The binder covered a largely helical face of the putative acyl carrier protein AcpP from Magnetospira sp., where a phenylalanine and several methionines and isoleucines lay among polar and acidic residues. The binder was a 125-residue nanobody (VHH). All structures and binding effects described here were computed, not measured.

Target sequence: MSQETMETEVRHLLAAIIDTDAAALTPEAAINSFPGWDSFAHMNIMMMLNETFQVPIDETTIIRCTSLSGILEMLKT

Starting nanobody sequence: QVQLVESGGGSVQAGGSLRLSCAASGYTSSIFAMGWFRQAPGKEREGVAALIVSVGIPYYADSVKGRFTVSLDNAKNTVYLQMNSLKPEDTALYYCAAKDLSSRGRGPAGRVSYWGQGTQVTVSA

Here is the predicted structure of the unmutated complex.
């Protein structure tokens, strides 16, 4: 999967979980600062990352994936 | 299979403080987030404060930032809401909420797996 296709898919999946427009998600969009990205939404985001991209759910990944930029950096590896 | 019981509600004058408690029982090891919602008469239930259990990352609604603090006592499976500088606008029924990985609903309430019965908070001018 190309980097650009993965980023597009991530934005759409996040937008669905947070209930927002994918175009509103800038790299700085994050828990506590972006409308709708609360603790409950964040755990749904972690479940999506686990199911779609095989990201493990643990203390490290939960912290690293708290913003769109953090998620995209995690997925580069 | 998880039960949530709130306590600590009551009546206070504006500027006062209250501390809500929510004790979880049952399969609590499956809980990943816990927090508080509130519903005033004629309004929709709204999120107030929450945290991610394993890492303690908190969330606060803008209307309560700086006044409310959410915390967790893991040994007691109990989440707290310390409410300071209370305003009449904080008057509502306050519900404890918890999430395991089974719920995938949309919107703030749809993400919640378990609800408490609610505890009333009334703030007089």
């Amino acid at each position: 999967m190309s980097q650009e296709t993965m980023e597009t898919e991530v934005r759409h999946l996040l937008a669905a979980i947070i209930d927002t427009d994918a175009a509103a998600l800038t790299p700085e969009a994050a828990i506590n600062s972006f409308p709708g990205w609360d603790s409950f939404a964040h755990m749904n985001i972690m479940m999506m990352l686990n199911e779609t991209f095989q990201v493990p759910i643990d203390e490290t990944t939960i912290i690293r994936c708290t913003s769109l930029s953090g998620i995209l950096e995690m997925l580069k590896t | 299979q998880v039960q949530l019981v709130e306590s600590g509600g009551g009546s206070v004058q504006a500027g006062g403080s209250l501390r809500l408690s929510c004790a979880a029982s049952g399969y609590t090891s499956s809980i990943f987030a816990m927090g508080w919602f509130r519903q005033a008469p004629g309004k929709e239930r709204e999120g107030v404060a929450a945290l991610i259990v394993s890492v303690g990352i908190p969330y606060y609604a803008d209307s309560v930032k700086g006044r409310f603090t959410v915390s967790l006592d893991n040994a007691k499976n109990t989440v707290y809401l310390q409410m300071n500088s209370l305003k009449p606008e904080d008057t509502a029924l306050y519900y404890c909420a918890a999430k395991d990985l089974s719920s995938r609903g949309r919107g703030p309430a749809g993400r919640v797996s378990y609800w408490g019965q609610g505890t009333q908070v009334t703030v007089s001018a």

Residues were numbered sequentially along each chain, without an antibody numbering scheme. All edits were to the nanobody, and each mutant was made from and compared with the parent sequence, meaning the best design at that point.

Owing to Tyr59Arg, the complex was predicted to weaken sharply. In CDR2, Tyr59 had rested against target Asn32 and Asp38. Arginine might have paired with the aspartate, but no reliable pose emerged, suggesting that a flexible charged chain was a poor substitute for the flat ring.

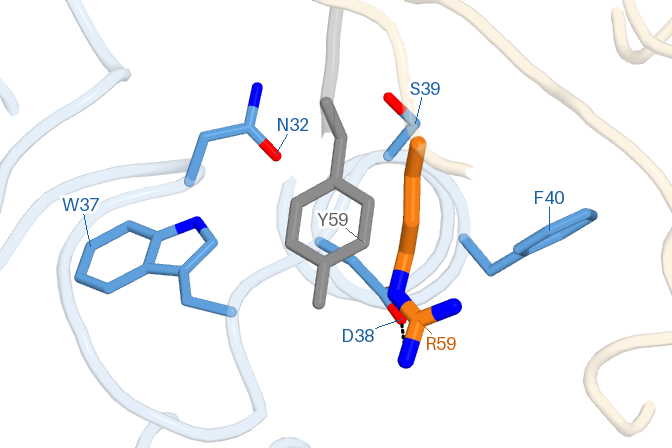
Tyr59Arg near target Asn32, Asp38 and Ser39, with the old side chain gray, the new one orange and target residues blue. The close-ups each come from a single predicted structure, whose polar contacts are dashed; a bond that most other predictions lack is treated as absent in the text.

The Gly35Tyr/Lys99Phe/Arg111Phe mutant had a far lower predicted affinity than the parent sequence. Gly35 in CDR1 had grazed target Phe40. In CDR3, Lys99 had hydrogen-bonded to target Asn44, and Arg111 had formed a salt bridge with target Asp38. Phenylalanine could make neither bond, and three new rings may have crowded Phe40, although the mutant could not be placed with confidence.

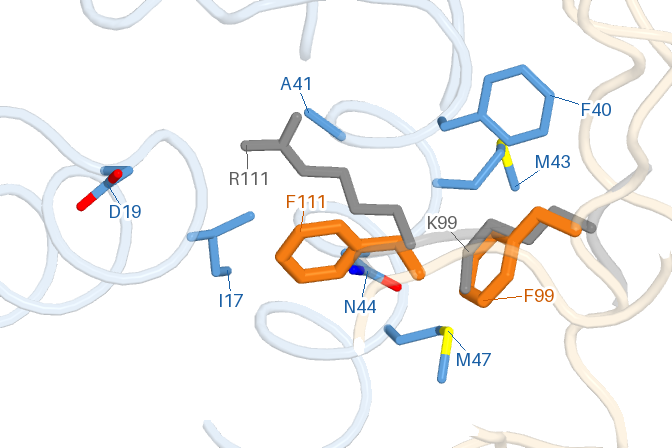
Lys99Phe and Arg111Phe overlaid on the parent pose, near target Phe40, Met43 and Asn44.

Next to the parent sequence, the Ala97Thr mutant was expected to bind much more weakly. The methyl group of Ala97, at the base of CDR3, had lain against target Phe40. The mutant's pose was uncertain, but a larger, branched and partly polar side chain plausibly fitted badly beside that ring.

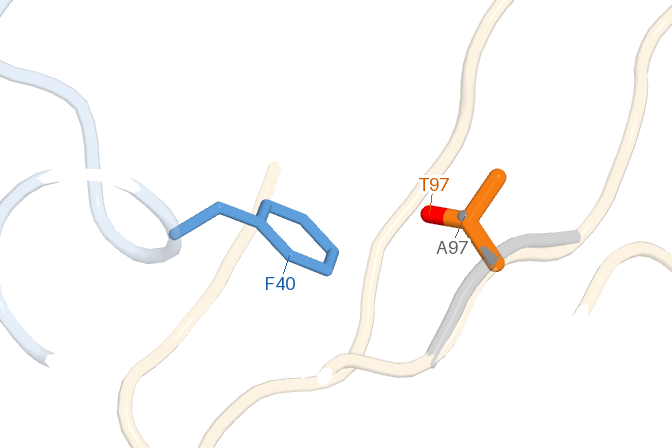
Ala97Thr overlaid on the parent pose, beside target Phe40.

The computed effect of Ser103Arg on affinity was detrimental. This CDR3 serine had only brushed target Asn44 and Met47, and the mutant yielded no dependable pose, so the contacts did not explain the loss.

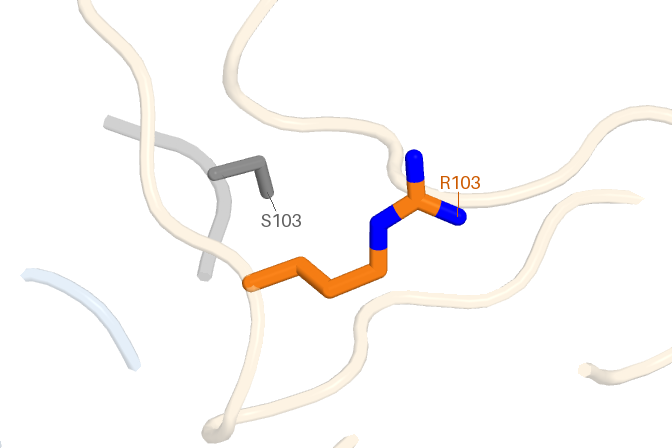
Ser103Arg overlaid on the parent pose, with no target residue near enough to be drawn.

With Gly35Asp, Leu51Ile and Arg104Asn, the modelled complex weakened. Gly35 and the CDR2 residue Leu51 had made marginal contact with target Phe40 and Ser39, respectively, while Arg104 in CDR3 had lain on target Met47 and paired with Glu51. Losing that salt bridge or bringing a charge near Phe40 could each have been costly, but the pose was unresolved and the edits were not separated.

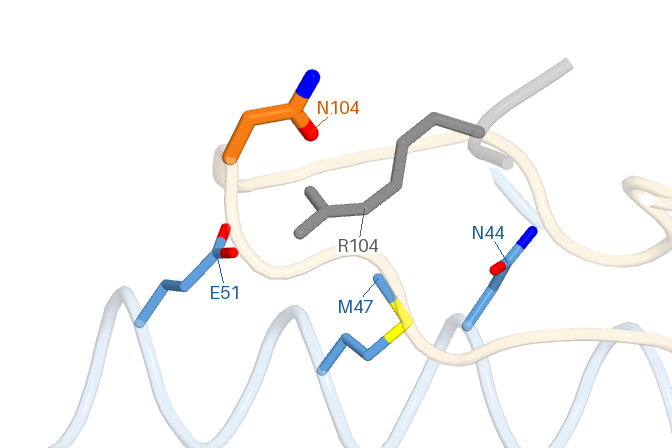
Arg104Asn overlaid on the parent pose, near target Asn44, Met47 and Glu51.

For the Lys99Leu mutant, predicted affinity was lower than for the parent sequence. Lysine had done two jobs, packing against target Phe40, Met43 and Asn44 while hydrogen-bonding to the last. Leucine offered hydrocarbon without the reach or the polar tip, a possible reason for the loss, although no trustworthy pose was obtained.

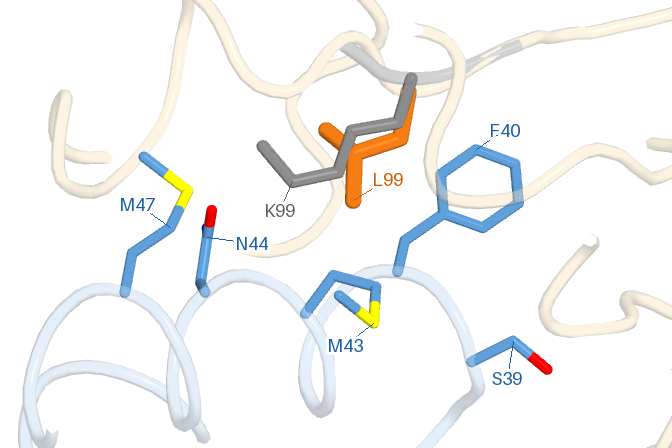
Lys99Leu overlaid on the parent pose, near target Phe40, Met43 and Asn44.

Relative to the parent sequence, the Ala33Val mutant was predicted to bind better. In CDR1, alanine had contacted target Ser39 and Phe40, whereas valine contacted Phe40 and Met43, and the pose shifted. Nanobody Phe32 moved from target Met43 to Met47, Ile52 left Ser39 and His42 and gained Met47, and Ala49 formed a backbone hydrogen bond with Ser39. The added methyl groups probably helped seat the binder on this nonpolar patch. The mutant became the parent sequence.

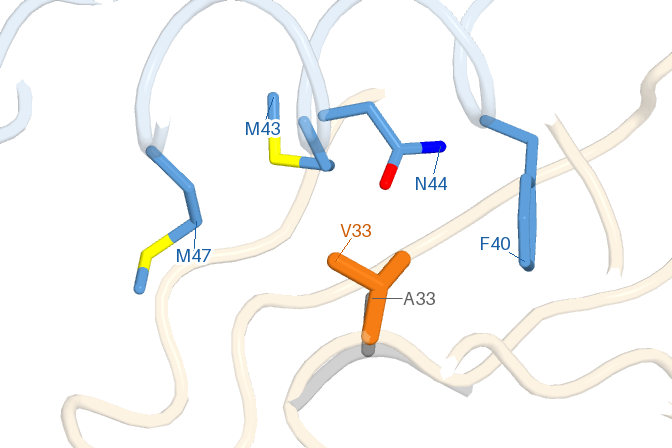
Ala33Val near target Phe40, Met43 and Met47, with the previous binder overlaid on the new pose.

The expected effect of Val33Ala, Ser103Arg and Arg111Ala together was strongly detrimental. They removed the valine that lay on target Phe40 and Met43, repeated an unfavorable edit at a position now lacking steady contact, and truncated an arginine that had reached Gly36, Phe40 and Ala41 of the target. No reliable pose showed which mattered most.

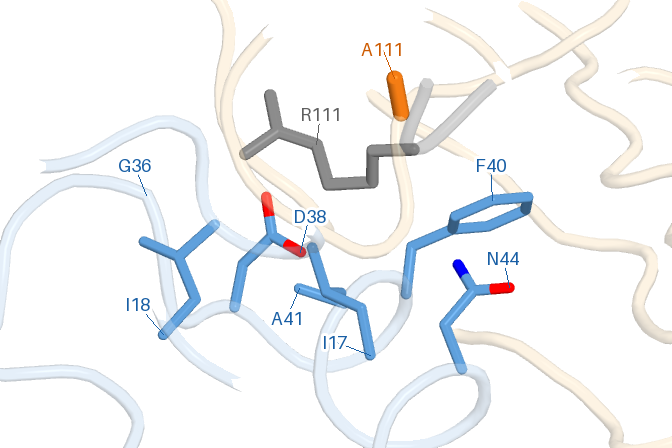
Arg111Ala overlaid on the parent pose, near target Gly36, Phe40 and Ala41.

Owing to Ala50Ser, Tyr59Leu and Lys99Arg, the complex was computed to weaken. Ser50 in CDR2 kept the alanine's contacts with target Ser39 and Phe40 and added a hydrogen bond to the Ser39 backbone, while the bond from nanobody Ala49 to Ser39 disappeared. Leu59 retained most of the tyrosine's partners, exchanging target Thr66 for His42, and Arg99 touched target Asn44 as well as Phe40. These modest exchanges gave no clear reason for the decline.

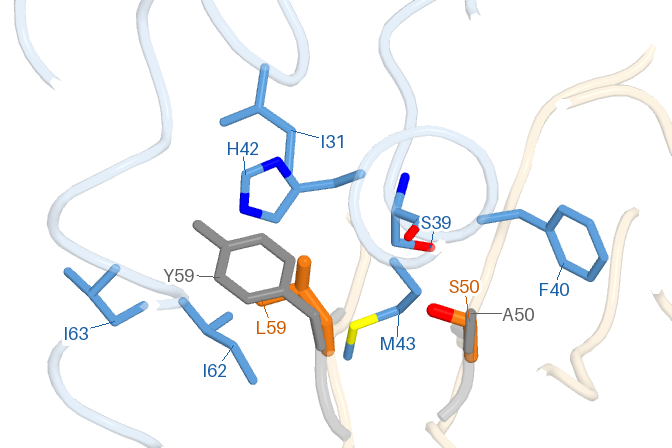
Ala50Ser and Tyr59Leu near target Ile31, Ser39, Phe40 and Met43.

The Gly35Asn/Ile52Phe/Tyr59Asn mutant showed a much lower computed affinity than the parent sequence. Ile52 in CDR2 had packed against target Met43, Met47 and Ile57, and Tyr59 had spanned a patch including target Ile31, Met43 and Ile62. The pose was undetermined, but a rigid ring at 52, a short amide at 59 or a side chain at 35 beside target Phe40 could each have disturbed the nonpolar fit.

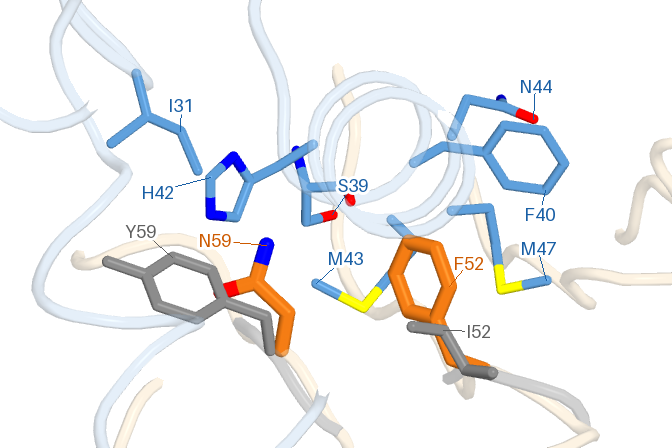
Ile52Phe and Tyr59Asn overlaid on the parent pose, near target Ile31, Met43 and Met47.

Next to the parent sequence, the Ile57Thr/Pro108Asn/Arg111Gly mutant was expected to bind more tightly. Thr57 in CDR2 kept contact with target Glu59 and Ile62 but lost Asp58, and its hydroxyl may have suited this acidic edge. Position 108 in CDR3 had no steady contact before or after, and Gly111 gave up the arginine's hydrogen bonds, only skimming target Ile17, Phe40 and Asn44. Nanobody Val55 gained target Ile57, and Tyr59 and Tyr60 formed backbone hydrogen bonds with target Ser39 and Asn32, respectively, although Tyr59 lost packing on Ser39 and Met43, and Ala49 lost its bond. No single edit could be credited, and all three were carried forward.

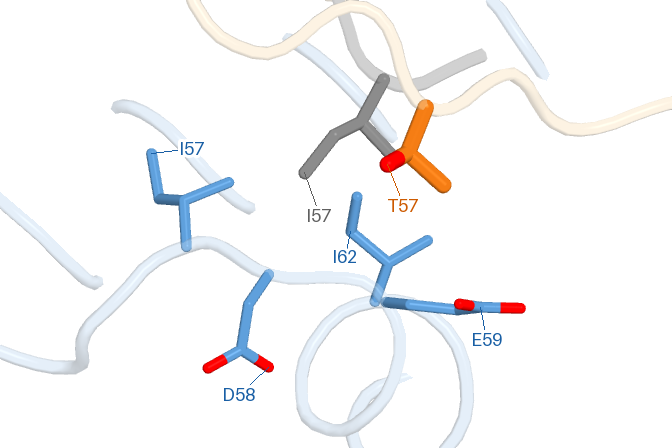
Nanobody Ile57Thr beside target Ile57, Asp58, Glu59 and Ile62.

The predicted effect of Ala50Val was severely detrimental. Ala50 had sat against target Ser39 and Phe40, and valine gave no convincing pose. Together with the serine tried earlier, this suggested little room for anything beyond a methyl group.

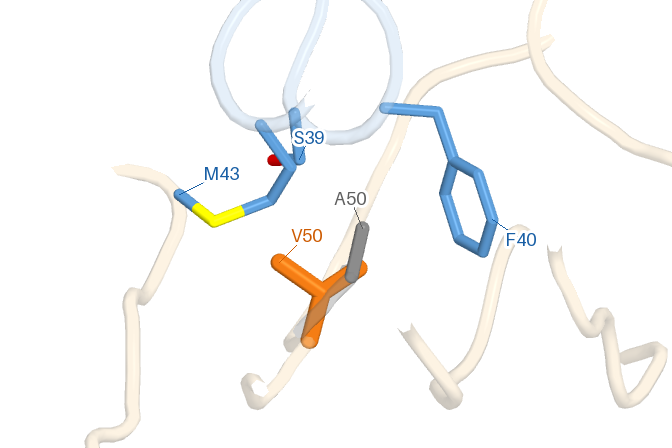
Ala50Val near target Ser39, Phe40 and Met43.

With Val33Ile, Tyr59Trp and Ala109Gly, the modelled complex weakened greatly. Two edits enlarged interface residues, Val33 on target Phe40 and Met43 and Tyr59 on target Ile31 and Thr66. The third removed a CDR3 methyl group from target Ala16 and Ile17. Crowding and a loosened loop were both possible, but the pose was too uncertain to distinguish them.

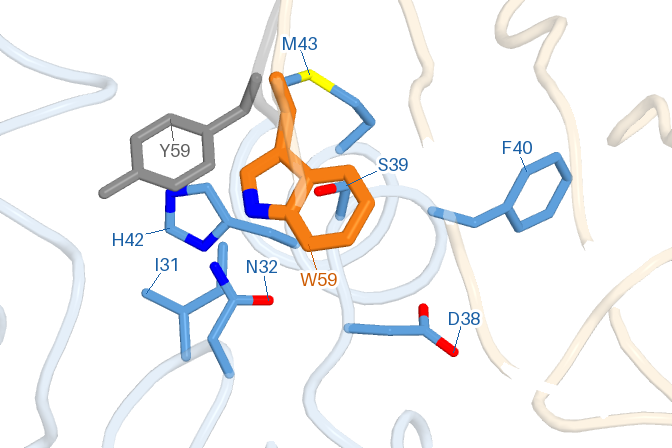
Tyr59Trp overlaid on the parent pose, near target Ile31, Asn32 and Ser39.

For the Val33Ala/Thr57Ile/Asn108Ala mutant, expected affinity was far below that of the parent sequence. Two edits restored starting residues, one facing target Phe40 and Met43 and the other target Glu59 and Ile62, while Asn108 had held no steady contact. No reliable pose emerged, and the size of the loss went unexplained.

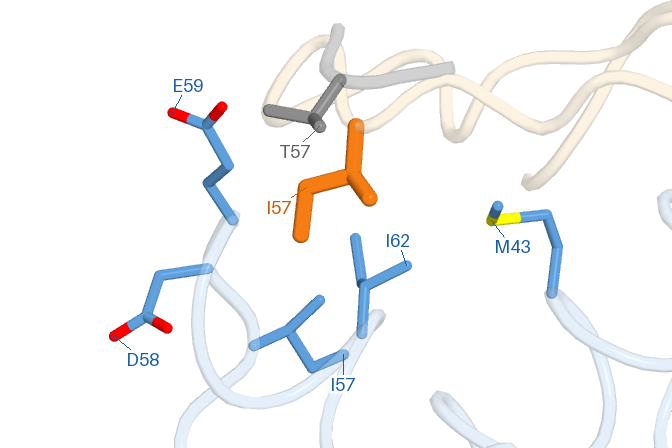
Nanobody Thr57Ile overlaid on the parent pose, near target Asp58, Glu59 and Ile62.

Compared with the parent sequence, the Val33Ala mutant was predicted to bind worse. Alanine kept target Met43 but lost Phe40. Nanobody Phe32 gained target Met43 and Ile57, and Ile52 exchanged Met47 for Met46, while framework Phe37 lost target Asp38 and Thr57 lost Ile62. In this background, the rearrangement apparently did not make up for the valine's packing.

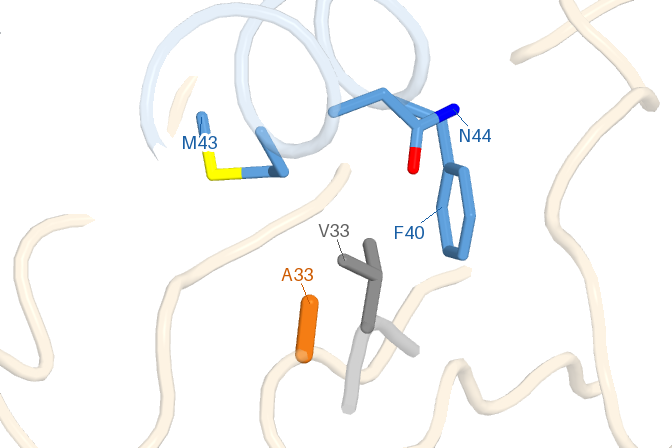
Val33Ala near target Phe40, Met43 and Asn44.

The computed effect of Val33Ala, Val53Thr and Ser113Asp together was beneficial. Contacts changed just as they had with Val33Ala alone, and neither position 53 in CDR2 nor 113 in CDR3 touched the target steadily, before or after. The gain therefore depended on one or both of the added polar edits, perhaps through loop conformation, since the contacts did not account for it. This mutant became the parent sequence.

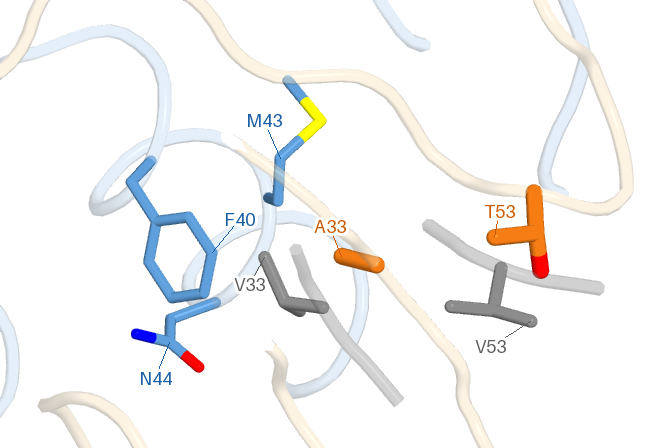
Val33Ala and Val53Thr, with target Phe40, Met43 and Asn44.

With Arg104Lys, the complex was predicted to stay about as strong as before. Arginine had packed on target Met47, and lysine did likewise while also touching Glu51. Either long, basic side chain seemed adequate here, and the parent sequence kept arginine.

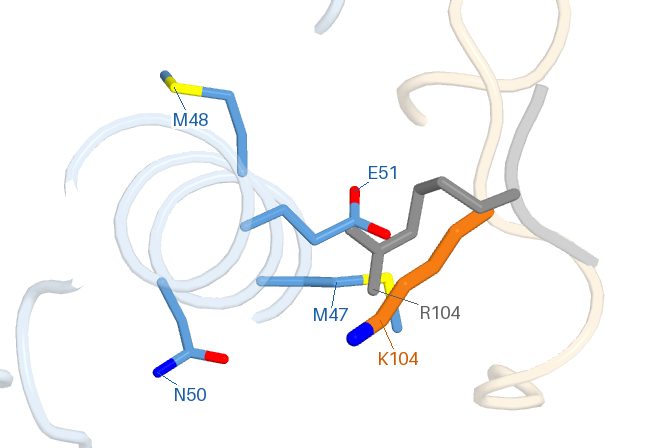
Arg104Lys near target Met47 and Glu51.

The Phe32Ile/Gly35Lys/Leu51Phe mutant had a markedly lower predicted affinity than the parent sequence. The CDR1 ring of Phe32 had bridged target Met43, Met47 and Ile57, a span isoleucine was unlikely to match. Gly35 and Leu51, only fleetingly in contact with target Phe40 and Met43, both gained bulk. With no dependable pose, the cause remained open.

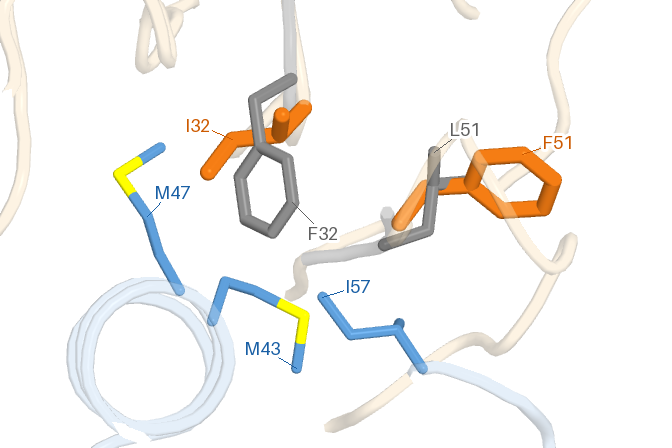
Phe32Ile and Leu51Phe overlaid on the parent pose, near target Met43, Met47 and Ile57.

Next to the parent sequence, the Leu51Phe/Ile52Val/Ala98Ser mutant was expected to bind far worse. Ile52 had nestled among target Met43, Met46, Ile57 and Ile62, and the shorter valine may have left a gap. Leu51 and the CDR3 residue Ala98 had scarcely reached target Met43 and Phe40, so their edits might have acted on the nanobody's own structure. The mutant's pose was again unresolved.

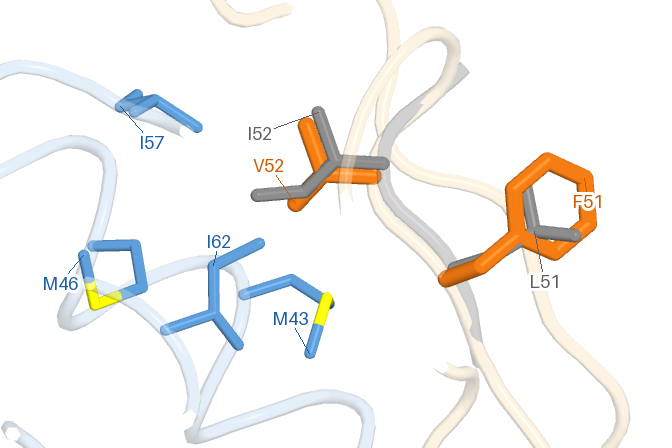
Leu51Phe and Ile52Val overlaid on the parent pose, near target Met43, Met46, Ile57 and Ile62.

The best design overall was the Val33Ala/Val53Thr/Ser113Asp mutant, which differed from the start by Val53Thr, Ile57Thr, Pro108Asn, Arg111Gly and Ser113Asp. Its interface was modelled with confidence, and its predicted binding was far better than that of the starting nanobody.

Final nanobody sequence: QVQLVESGGGSVQAGGSLRLSCAASGYTSSIFAMGWFRQAPGKEREGVAALITSVGTPYYADSVKGRFTVSLDNAKNTVYLQMNSLKPEDTALYYCAAKDLSSRGRGNAGGVDYWGQGTQVTVSA

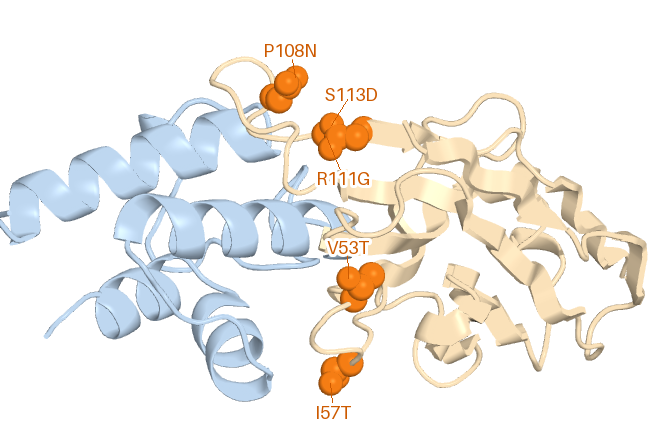
The final complex, with the target pale blue, the binder pale orange and side chains that differ from the start as orange spheres.

Overall, the predictions favored a close nonpolar fit around target Phe40, supplied by nanobody Phe37, Ala50, Ala97, Val112 and the stem of Lys99. The neighboring patch of target Met43, Met46, Met47, Ile57 and Ile62 was covered by aromatic residues at nanobody positions 32 and 59 and branched aliphatic ones at 52 and 55. Position 33 accepted alanine or valine, with valine favored when it was the only difference. Polar contacts in the best model ran from Lys99 and the Gly111 backbone to target Asn44, from Thr57 to target Glu59, and through backbone hydrogen bonds to target Ser39 and Asn32. Either arginine or lysine served at 104, over target Met47.

The predictions argued most directly against enlarging Ala50 or Ala97, replacing Lys99 with leucine, and placing arginine at 59 or 103. Every mutant that altered Phe32, Gly35, Leu51 or Ile52 also fared worse, though always alongside other edits, so the case for keeping those residues was less certain.